Side-chain changes in a nanobody against a bacterial HIT family hydrolase

Our target was a bacterial HIT family hydrolase with this sequence: MTIFSKIINREIPSYKIAENDKFYAFLDVFPITHGHVLVVPKMEVDKFYEVPDAYLSEILVFAKPIAKAIEQAFPCNRVGSAIIGIEVPHAHLHLVPINNADDLNFTRGKITVTEDELKTAQEKILAYYRNL

Our starting binder was a nanobody of 124 residues: DVQLVESGGGLVQPGGSLRLSCAASGFTFDTYAMSWFRQAPGKEREFIGAITPRAGSTYYAVSEKGRFTISRDNSKNTLYLQMNSLRPEDTAVYYCAAIEYGFYPGREENYDYWGQGTLVTVSS

Predicted starting complex, target first:
């Protein structure tokens, strides 16, 4: 059972953003920028492109209102996206507030955040998400 | 049984460098985030930084200003701390610890496994 499966099952706490029957979205606690969200399918598949078509066809539609909420909640040019999957063997989509290409950089170190900053980020995103 | 064993501590002069190692056994090392903490005499234990599972991205405490570098070698189940430009205030027992990636790394209570520590003394 992956760490993301434990989060989905509420065995590990998370800063949840959104959820439906197929997907779960939450803040990364090792973010590369403030407001970095992960969107994961509610099935344990390591590589993103091994995820069944029924999930693949819907994940970006699920992510879209979340990305809009992130963009409104943080000072950013746009929300960048990436699919990598090296750190956790559970397919996931990164949604990252960026102002330039260098902000979407997974080879640099993570930024430092406090739990209060994560809670504030969660609350900001949710405020906009619920108005969509 | 899970073991985390730190090594590489010792006496070093101000301005010097040390590389600490943490040998891990008894768990799936490359699936855990790994962290370094330190405890100076008479002080509370403080978080230094962490490195994420597998390929590893680093996360450092706000107070760290680039003198320390965390790395991992998953083929050797070993975590490293490279400490440069050491100062007397860096004198402490240094601990490695293992945490599941979903937990916030800055809280000691979130860590599953701890090493026994290695003493670093920075003195002329």
């Amino acid at each position: 059972m992956t760490i993301f499966s434990k989060i989905i099952n509420r065995e590990i706490p998370s800063y949840k953003i959104a959820e439906n029957d197929k997907f779960y979205a939450f803040l990364d606690v090792f973010p590369i920028t403030h407001g970095h969200v992960l969107v994961v399918p509610k099935m344990e598949v390591d590589k993103f492109y091994e995820v069944p078509d029924a999930y693949l066809s819907e994940i970006l539609v699920f992510a879209k209102p979340i990305a809009k909420a992130i963009e409104q909640a943080f000072p950013c040019n746009r929300v960048g996206s990436a699919i990598i999957g090296i750190e956790v063997p559970h397919a996931h989509l990164h949604l990252v507030p960026i102002n330039n290409a260098d902000d979407l950089n997974f080879t640099r170190g993570k930024i430092t955040v406090t739990e209060d900053e994560l809670k504030t980020a969660q609350e900001k995103i949710l405020a906009y998400y619920r108005n969509l | 049984d899970v073991q985390l064993v730190e090594s590489g501590g010792g006496l070093v002069q101000p301005g010097g460098s040390l590389r600490l190692s943490c040998a891990a056994s008894g768990f799936t090392f490359d699936t855990y985030a790994m962290s370094w903490f330190r405890q100076a005499p008479g002080k509370e234990r403080e978080f230094i930084g962490a490195i994420t599972p597998r390929a590893g991205s680093t996360y450092y405490a706000v107070s760290e200003k680039g003198r320390f570098t965390i790395s991992r070698d998953n083929s050797k189940n070993t975590l490293y701390l490279q400490m440069n430009s050491l100062r007397p205030e860096d004198t402490a027992v240094y601990y490695c610890a293992a945490i599941e990636y979903g937990f916030y790394p800055g809280r000691e209570e979130n860590y599953d496994y701890w090493g026994q520590g290695t003493l670093v003394t920075v003195s002329s």

The site consisted mostly of target loops, which presented the aromatic Phe30, the acidic Asp28 and Glu87, and a long stretch from Asn105 to Thr114. Target helices added Ile3, Glu115 and Leu118. The nanobody met this surface mainly through CDR2 and CDR3. Numbering runs sequentially along each chain and follows no antibody scheme.

All structures and outcomes were computed rather than measured, so take every effect on binding as a prediction. Each mutant was built from, and compared with, the best design up to that point, which we will call the parent.

1. We began with S57M/Y104N. In CDR2, Ser57 hydrogen-bonded to the backbone of target Phe106 and touched Lys110. In CDR3, Tyr104 bonded to the backbone of target Val113 and lay against Thr114, Glu115 and Leu118. Here the pair sharply lowered predicted binding. No reliable pose emerged; both changes probably disturbed useful contacts, but we could not apportion the damage.

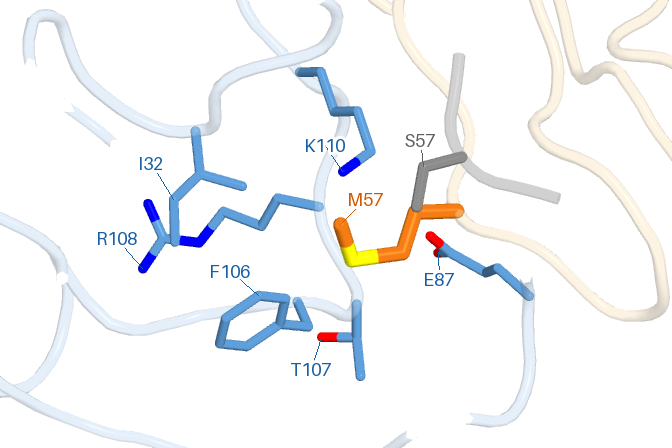
S57M beside target Phe106, Thr107 and Lys110, with the old side chain gray, the new one orange and target residues blue. Only one of the repeated predictions is pictured each time, with dashes for its possible hydrogen bonds; the discussion ignores those that don't recur across predictions.

2. Next we examined R107L, at a CDR3 arginine that formed a salt bridge with target Glu115. Predicted binding was diminished by it. The mutant could not be placed with confidence, but leucine carries no charge, so losing the bridge was the likely cost.

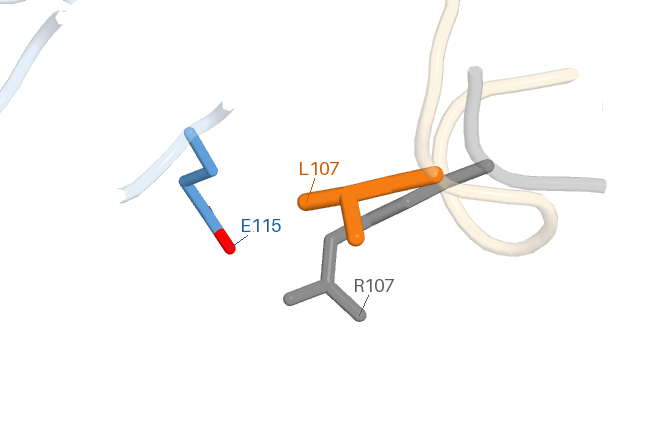
R107L beside target Glu115.

3. In T31I/P53W/F103L, binder Thr31 had no steady partner, Pro53 grazed target Glu87, and binder Phe103 rested on target Ile12. Basically, the trio pushed predicted binding upward, and it became the parent. Leu103 now lay against target Ile3, while the other new residues made no lasting contact. Binder Tyr101 traded its hydrogen bond to target Glu87 for one to Lys110, and binder Thr52 left target Phe30. Leucine may have suited that hydrophobic patch, though no change was tested alone.

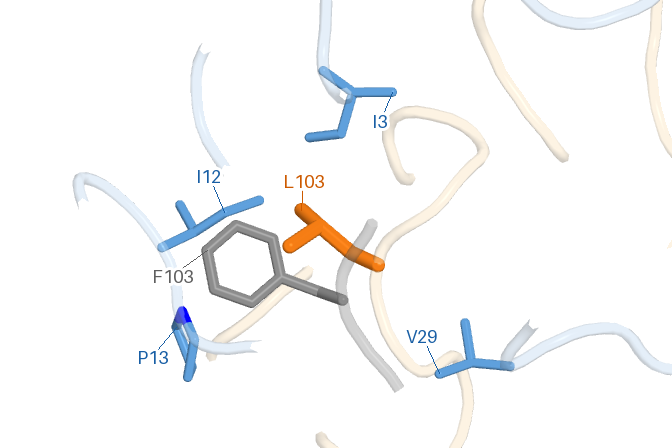
F103L among target Ile3, Ile12, Pro13 and Val29.

4. Y104W replaced the tyrosine that sat against target Val29, Thr114, Glu115 and Leu118 and hydrogen-bonded to the nearby backbone. Applied to this binder, it yielded a much looser predicted binder, with no dependable pose. Tryptophan is bulkier and lacks the hydroxyl, so aromatic character alone was apparently not enough.

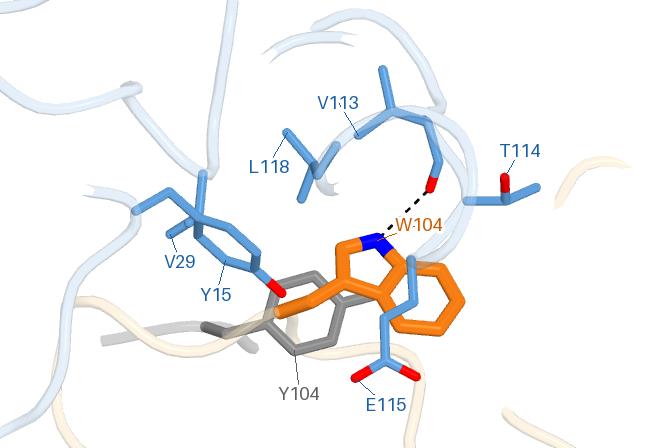
Y104W among target Val29, Val113, Glu115 and Leu118.

5. W53P/Y59M restored proline where Trp53 had no steady contact, and replaced a tyrosine lying on target Phe30, Lys110 and Thr112. Here the pair raised predicted binding and was carried forward. Met59 kept those same partners, Pro53 brushed target Glu87, and binder Tyr101 switched its hydrogen bond from target Lys110 back to Glu87. Proline may have steadied CDR2, or flexible methionine may have fitted more easily than a ring.

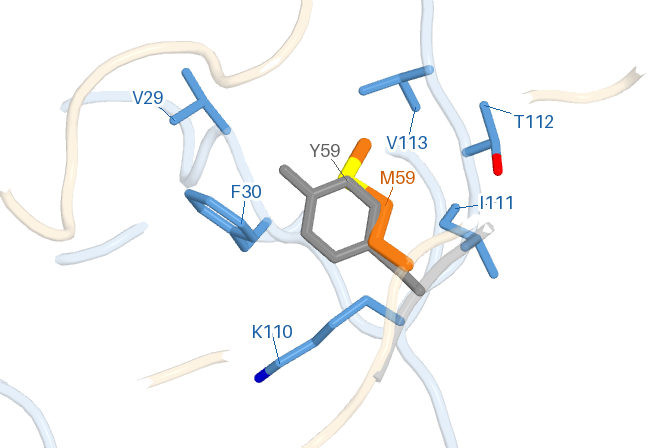
Y59M beside target Phe30, Lys110 and Thr112.

6. Then we examined T52R, at a CDR2 threonine that touched and hydrogen-bonded to target Glu87. Predicted binding was enhanced by it, making this mutant the parent. Arg52 formed salt bridges with target Asp28 and Glu87, bonded to the backbone of Phe30, and leaned on Phe30 and Phe106. Its length and positive charge probably let it satisfy both acids at once. The neighbours adjusted too: binder Thr58 moved a backbone bond from target Lys110 to Gly109, and binder Met59 left target Lys110 and Thr112.

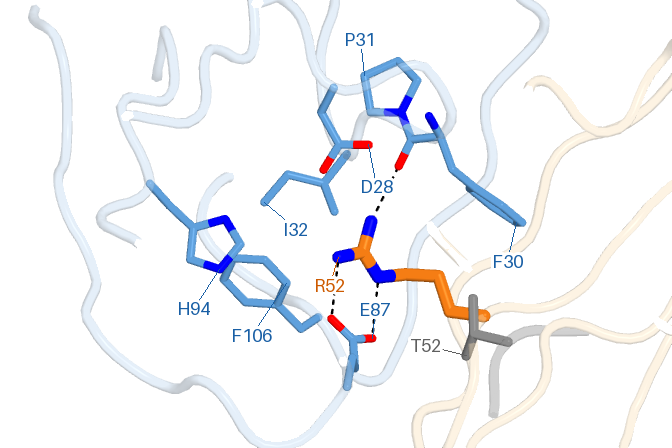
T52R among target Asp28, Phe30, Glu87 and Phe106.

7. R52T/M59Y/Y104R changed the arginine bridging target Asp28 and Glu87, the methionine on target Phe30, Ile111 and Val113, and the tyrosine beside target Leu118. Basically, this pushed predicted binding far downward. No trustworthy pose remained to inspect. Threonine could not have supplied the salt bridges, and the other changes may have added poor packing.

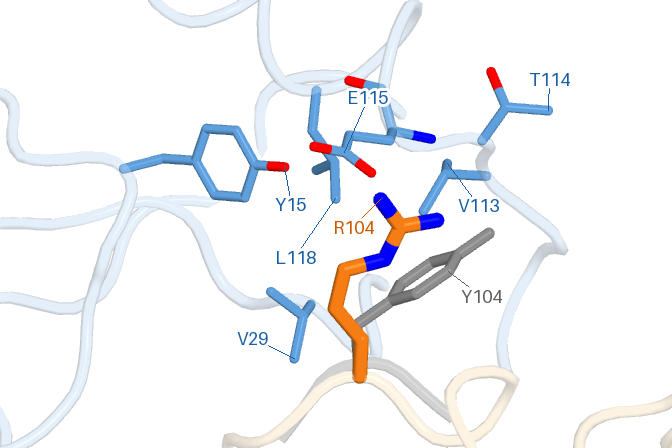
Y104R among target Val29, Val113, Glu115 and Leu118.

8. A33W altered a CDR1 alanine that only skimmed target Phe30. Applied to the parent, it yielded a far weaker binder in the prediction, with no settled pose. The likely explanation was crowding, since target Phe30 was already surrounded by binder side chains and tryptophan needs much more room than alanine.

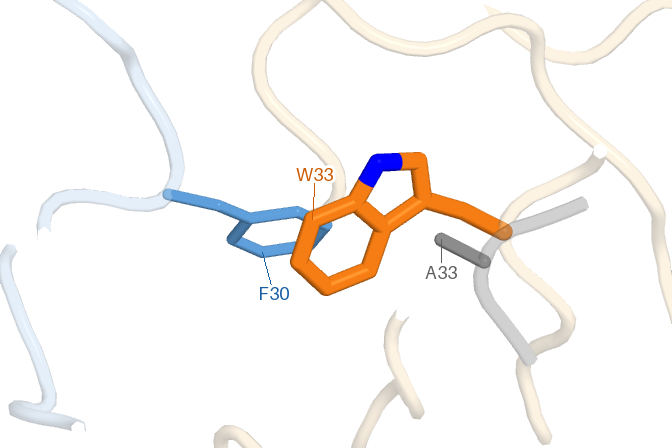
A33W beside target Phe30.

9. In P53W/M59Y/Y104F, the proline had rested on target Glu87, the methionine on target Phe30, Ile111 and Val113, and the tyrosine had bonded to the backbone of target Val113. Here the changes greatly lowered predicted binding. The pose shifted: binder Phe104 kept most of its packing but lost the hydrogen bond, binder Tyr59 bonded to that backbone instead, and Trp53 found no steady partner. Binder Arg52 also lost its hold on target Phe106 and the Phe30 backbone. The missing hydroxyl and the disturbed CDR2 could both have contributed.

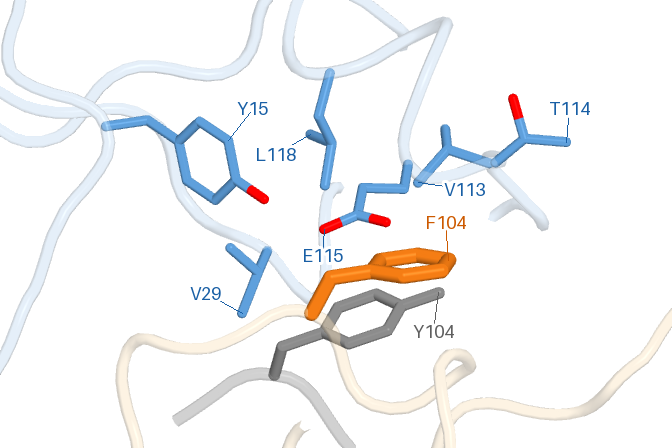
Y104F among target Val113, Thr114, Glu115 and Leu118.

10. We next examined G56R/M59W/Y101H. Gly56 paired backbone to backbone with target Thr107, Met59 lay against target Phe30, Ile111 and Val113, and Tyr101 bonded to target Asp28 while touching Phe30 and Val88. Predicted binding was severely diminished, and no convincing pose was found. Two much larger side chains may have crowded CDR2, while histidine may have fallen short of tyrosine's reach.

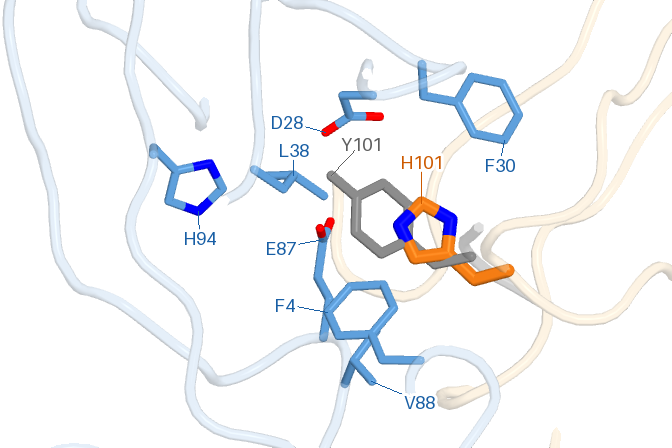
Y101H among target Asp28, Phe30, Glu87 and Val88.

11. R54S/Y104N replaced two residues that each combined packing with a hydrogen bond to the target backbone, the arginine at target Ile86 and the tyrosine at target Val113. Basically, the pair pushed modelled binding steeply downward. The mutant's placement was uncertain, but the shorter side chains plausibly could not span the same distances.

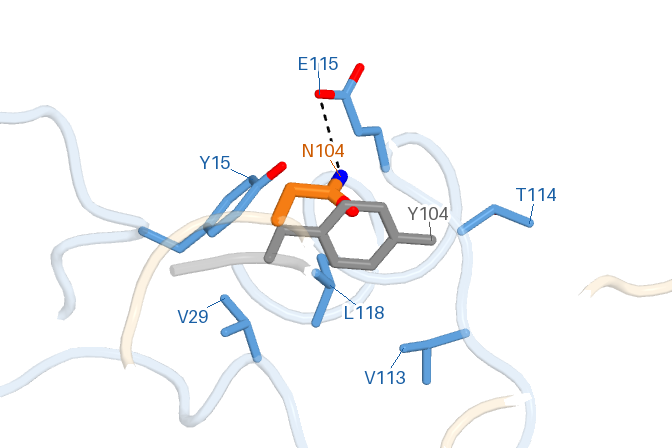
Y104N among target Val29, Val113, Glu115 and Leu118.

12. T58F/M59F changed neighbours in CDR2. Thr58 made backbone bonds with target Gly109 and Ile111, and Met59 touched target Phe30, Ile111 and Val113. Together, the changes yielded a much looser predicted binder. Both phenylalanines merely grazed the target around Thr107, and binder Ser57 lost its bond to target Phe106. Adjacent rings probably kept this segment from lying closely along the target loop.

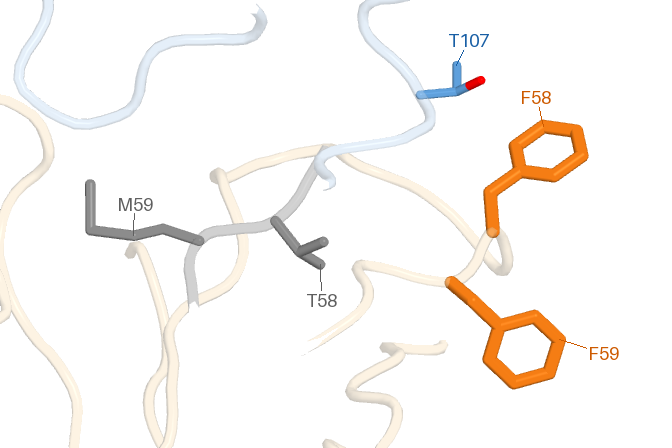
T58F/M59F near target Thr107, with the old binder laid onto the new pose.

13. M59Y came by itself, again replacing the methionine against target Phe30, Ile111 and Val113. Here it lowered predicted binding by a wide margin, leaving no reliable pose. Remember that the starting binder had accommodated tyrosine at this position. The arrangement that came with binder Arg52 may have left less room for a rigid ring.

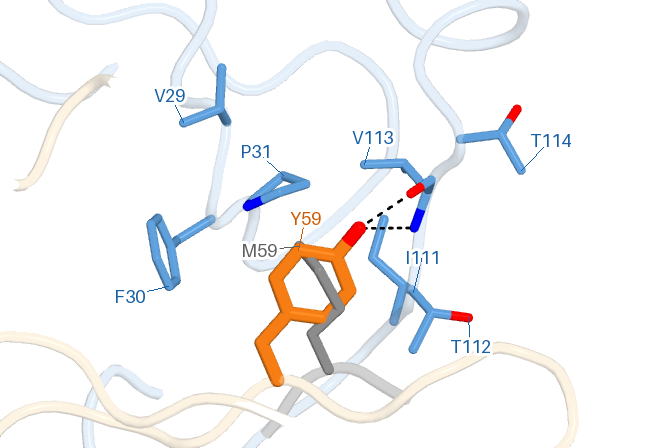
M59Y among target Phe30, Ile111, Thr112 and Val113.

14. Here we examined R52T/G106R. Arg52 bridged target Asp28 and Glu87, whereas binder Gly106 had no regular partner. Computed binding was greatly diminished. Thr52 touched target Phe30 and hydrogen-bonded to Glu87, but both salt bridges were gone, and the new Arg106 simply rested on target Thr112. Overall charge was unchanged, which suggested that the placement of the arginine was what mattered.

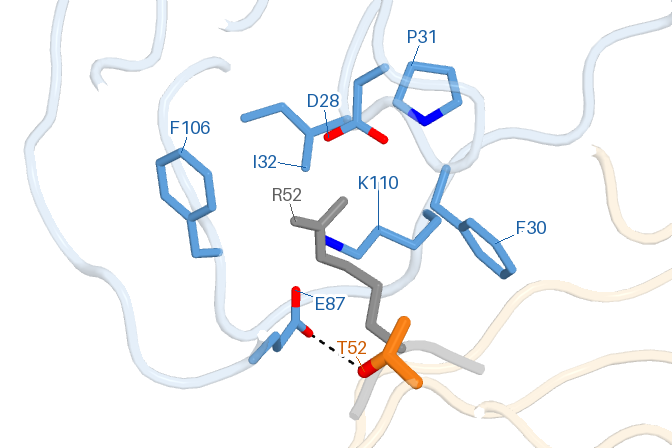
R52T among target Asp28, Phe30, Glu87 and Phe106.

15. R52T/M59Y/D112A changed that bridging arginine, the methionine on target Phe30, Ile111 and Val113, and a CDR3 aspartate without steady target contact. Basically, these pushed predicted binding far downward. The interface resembled the starting one, with binder Thr52 bonded to target Glu87, binder Tyr59 on target Phe30 and Lys110 through Thr112, and binder Thr58 paired with target Lys110 again. The two reversions probably explained the loss, although the alanine's share was unknown.

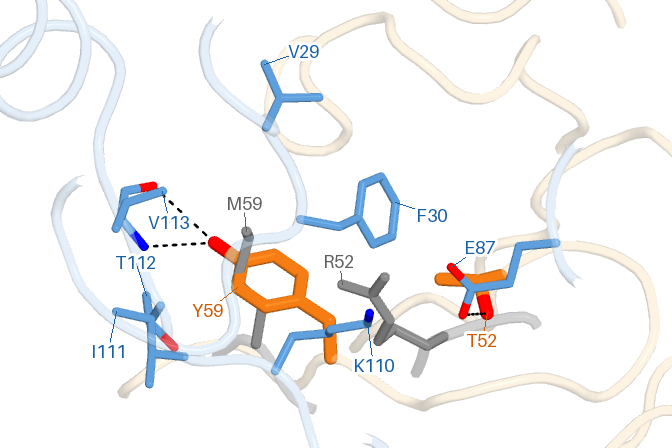
R52T/M59Y among target Phe30, Glu87, Lys110 and Ile111.

16. In A55F/Y101W, the alanine had just brushed target Phe106, and the tyrosine had bonded to target Asp28 while lying on Phe30 and Val88. Applied to the parent, the pair yielded a looser predicted binder. Phe55 reached target Ile84, Ile86, Glu87 and Phe106, and Trp101 met target Phe4, Leu38 and Val88. However, the bond from position 101 to target Asp28 vanished, and binder Arg52 left target Phe106. The added hydrophobic contact apparently did not repay those losses.

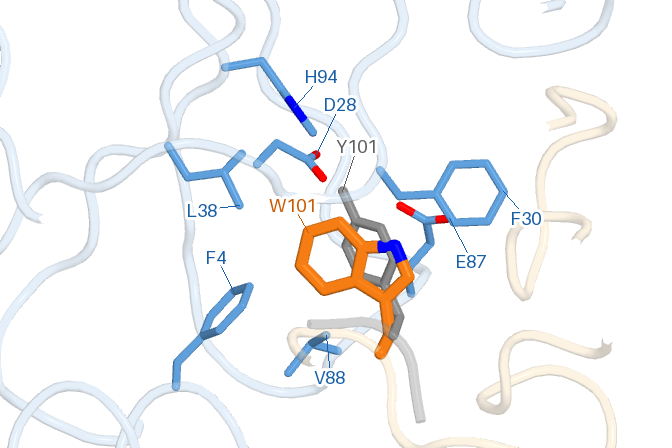
Y101W among target Phe4, Asp28, Leu38 and Val88.

17. G102L/L103V took us to CDR3, where the glycine lightly touched target Ile3, Ile7 and Val29, and the leucine rested on target Ile3. Here the pair strongly lowered predicted binding, and no credible pose appeared. The loop may have needed glycine's small size or backbone freedom, and valine may have been too short.

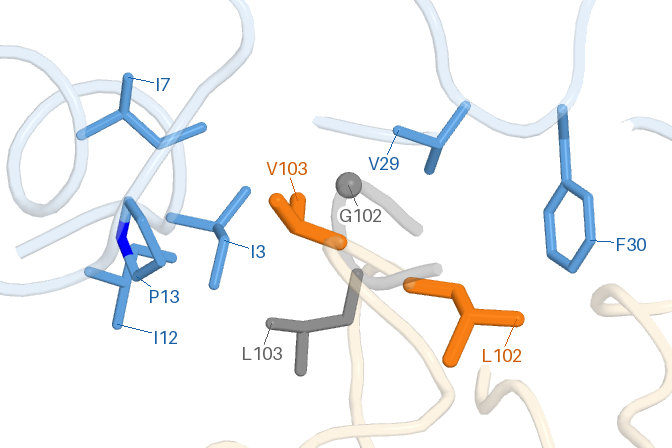
G102L/L103V among target Ile3, Ile7, Ile12 and Val29.

18. We also examined I31L/I51L/S57D. The isoleucines made only glancing contact, with target Glu87 and Phe30 respectively, while the serine bonded to the backbone of target Phe106 and touched Gly109. Predicted binding was heavily diminished. Without a dependable pose the cause stayed open, but a charged aspartate could have been a poor substitute for serine's hydrogen-donating hydroxyl.

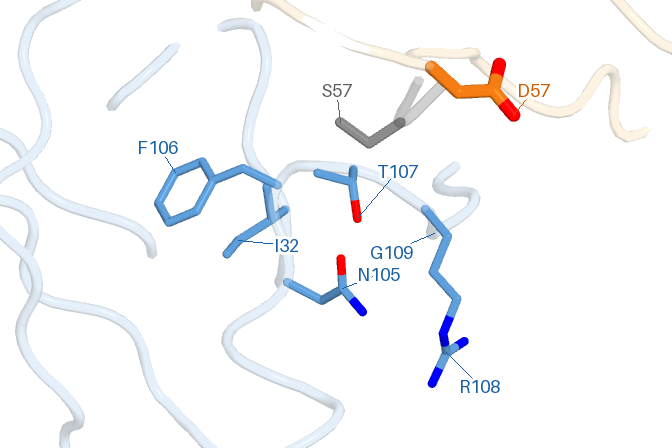
S57D near target Phe106, Thr107 and Gly109, with the mutant laid onto the parent's pose.

The best design overall was therefore mutant 6, which carried T31I/T52R/Y59M/F103L relative to the start and was predicted to bind far better than it. Its sequence was: DVQLVESGGGLVQPGGSLRLSCAASGFTFDIYAMSWFRQAPGKEREFIGAIRPRAGSTMYAVSEKGRFTISRDNSKNTLYLQMNSLRPEDTAVYYCAAIEYGLYPGREENYDYWGQGTLVTVSS

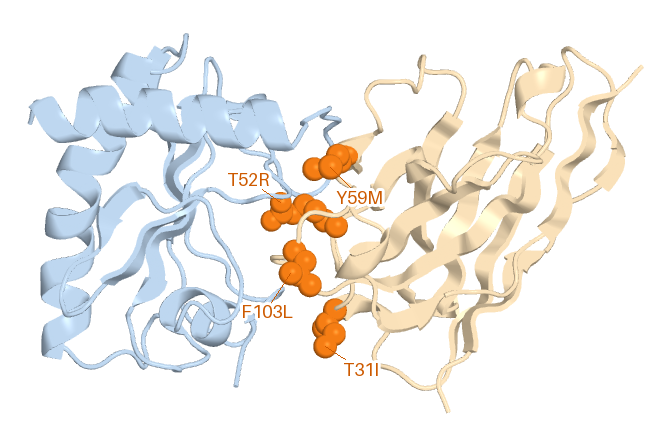
The whole final complex, with the target pale blue, the binder pale orange and side chains that differ from the start as orange spheres.

So what did this target want from a binder? In CDR2, the predictions favored arginine at 52, reaching target Asp28 and Glu87, and flexible, hydrophobic methionine at 59, against target Phe30, Ile111 and Val113. Between them, the best design kept binder Pro53 and Arg54, along with the small Gly56, Ser57 and Thr58, which hydrogen-bonded along the target backbone.

In CDR3, the predictions favored tyrosines at 101 and 104, each combining ring packing with a hydrogen bond, and a positive side chain at 107 facing target Glu115. Binder Leu103, against target Ile3, and Ile31 in CDR1 arrived together, so their separate worth remained unknown.

The clearest things to avoid, each predicted from a single change, were tryptophan at binder position 33 or 104, leucine at 107, and tyrosine at 59 alongside Arg52. The combined changes also argued against enlarging the binder's glycines at 56 and 102 or trading hydrogen bonds for hydrophobic bulk.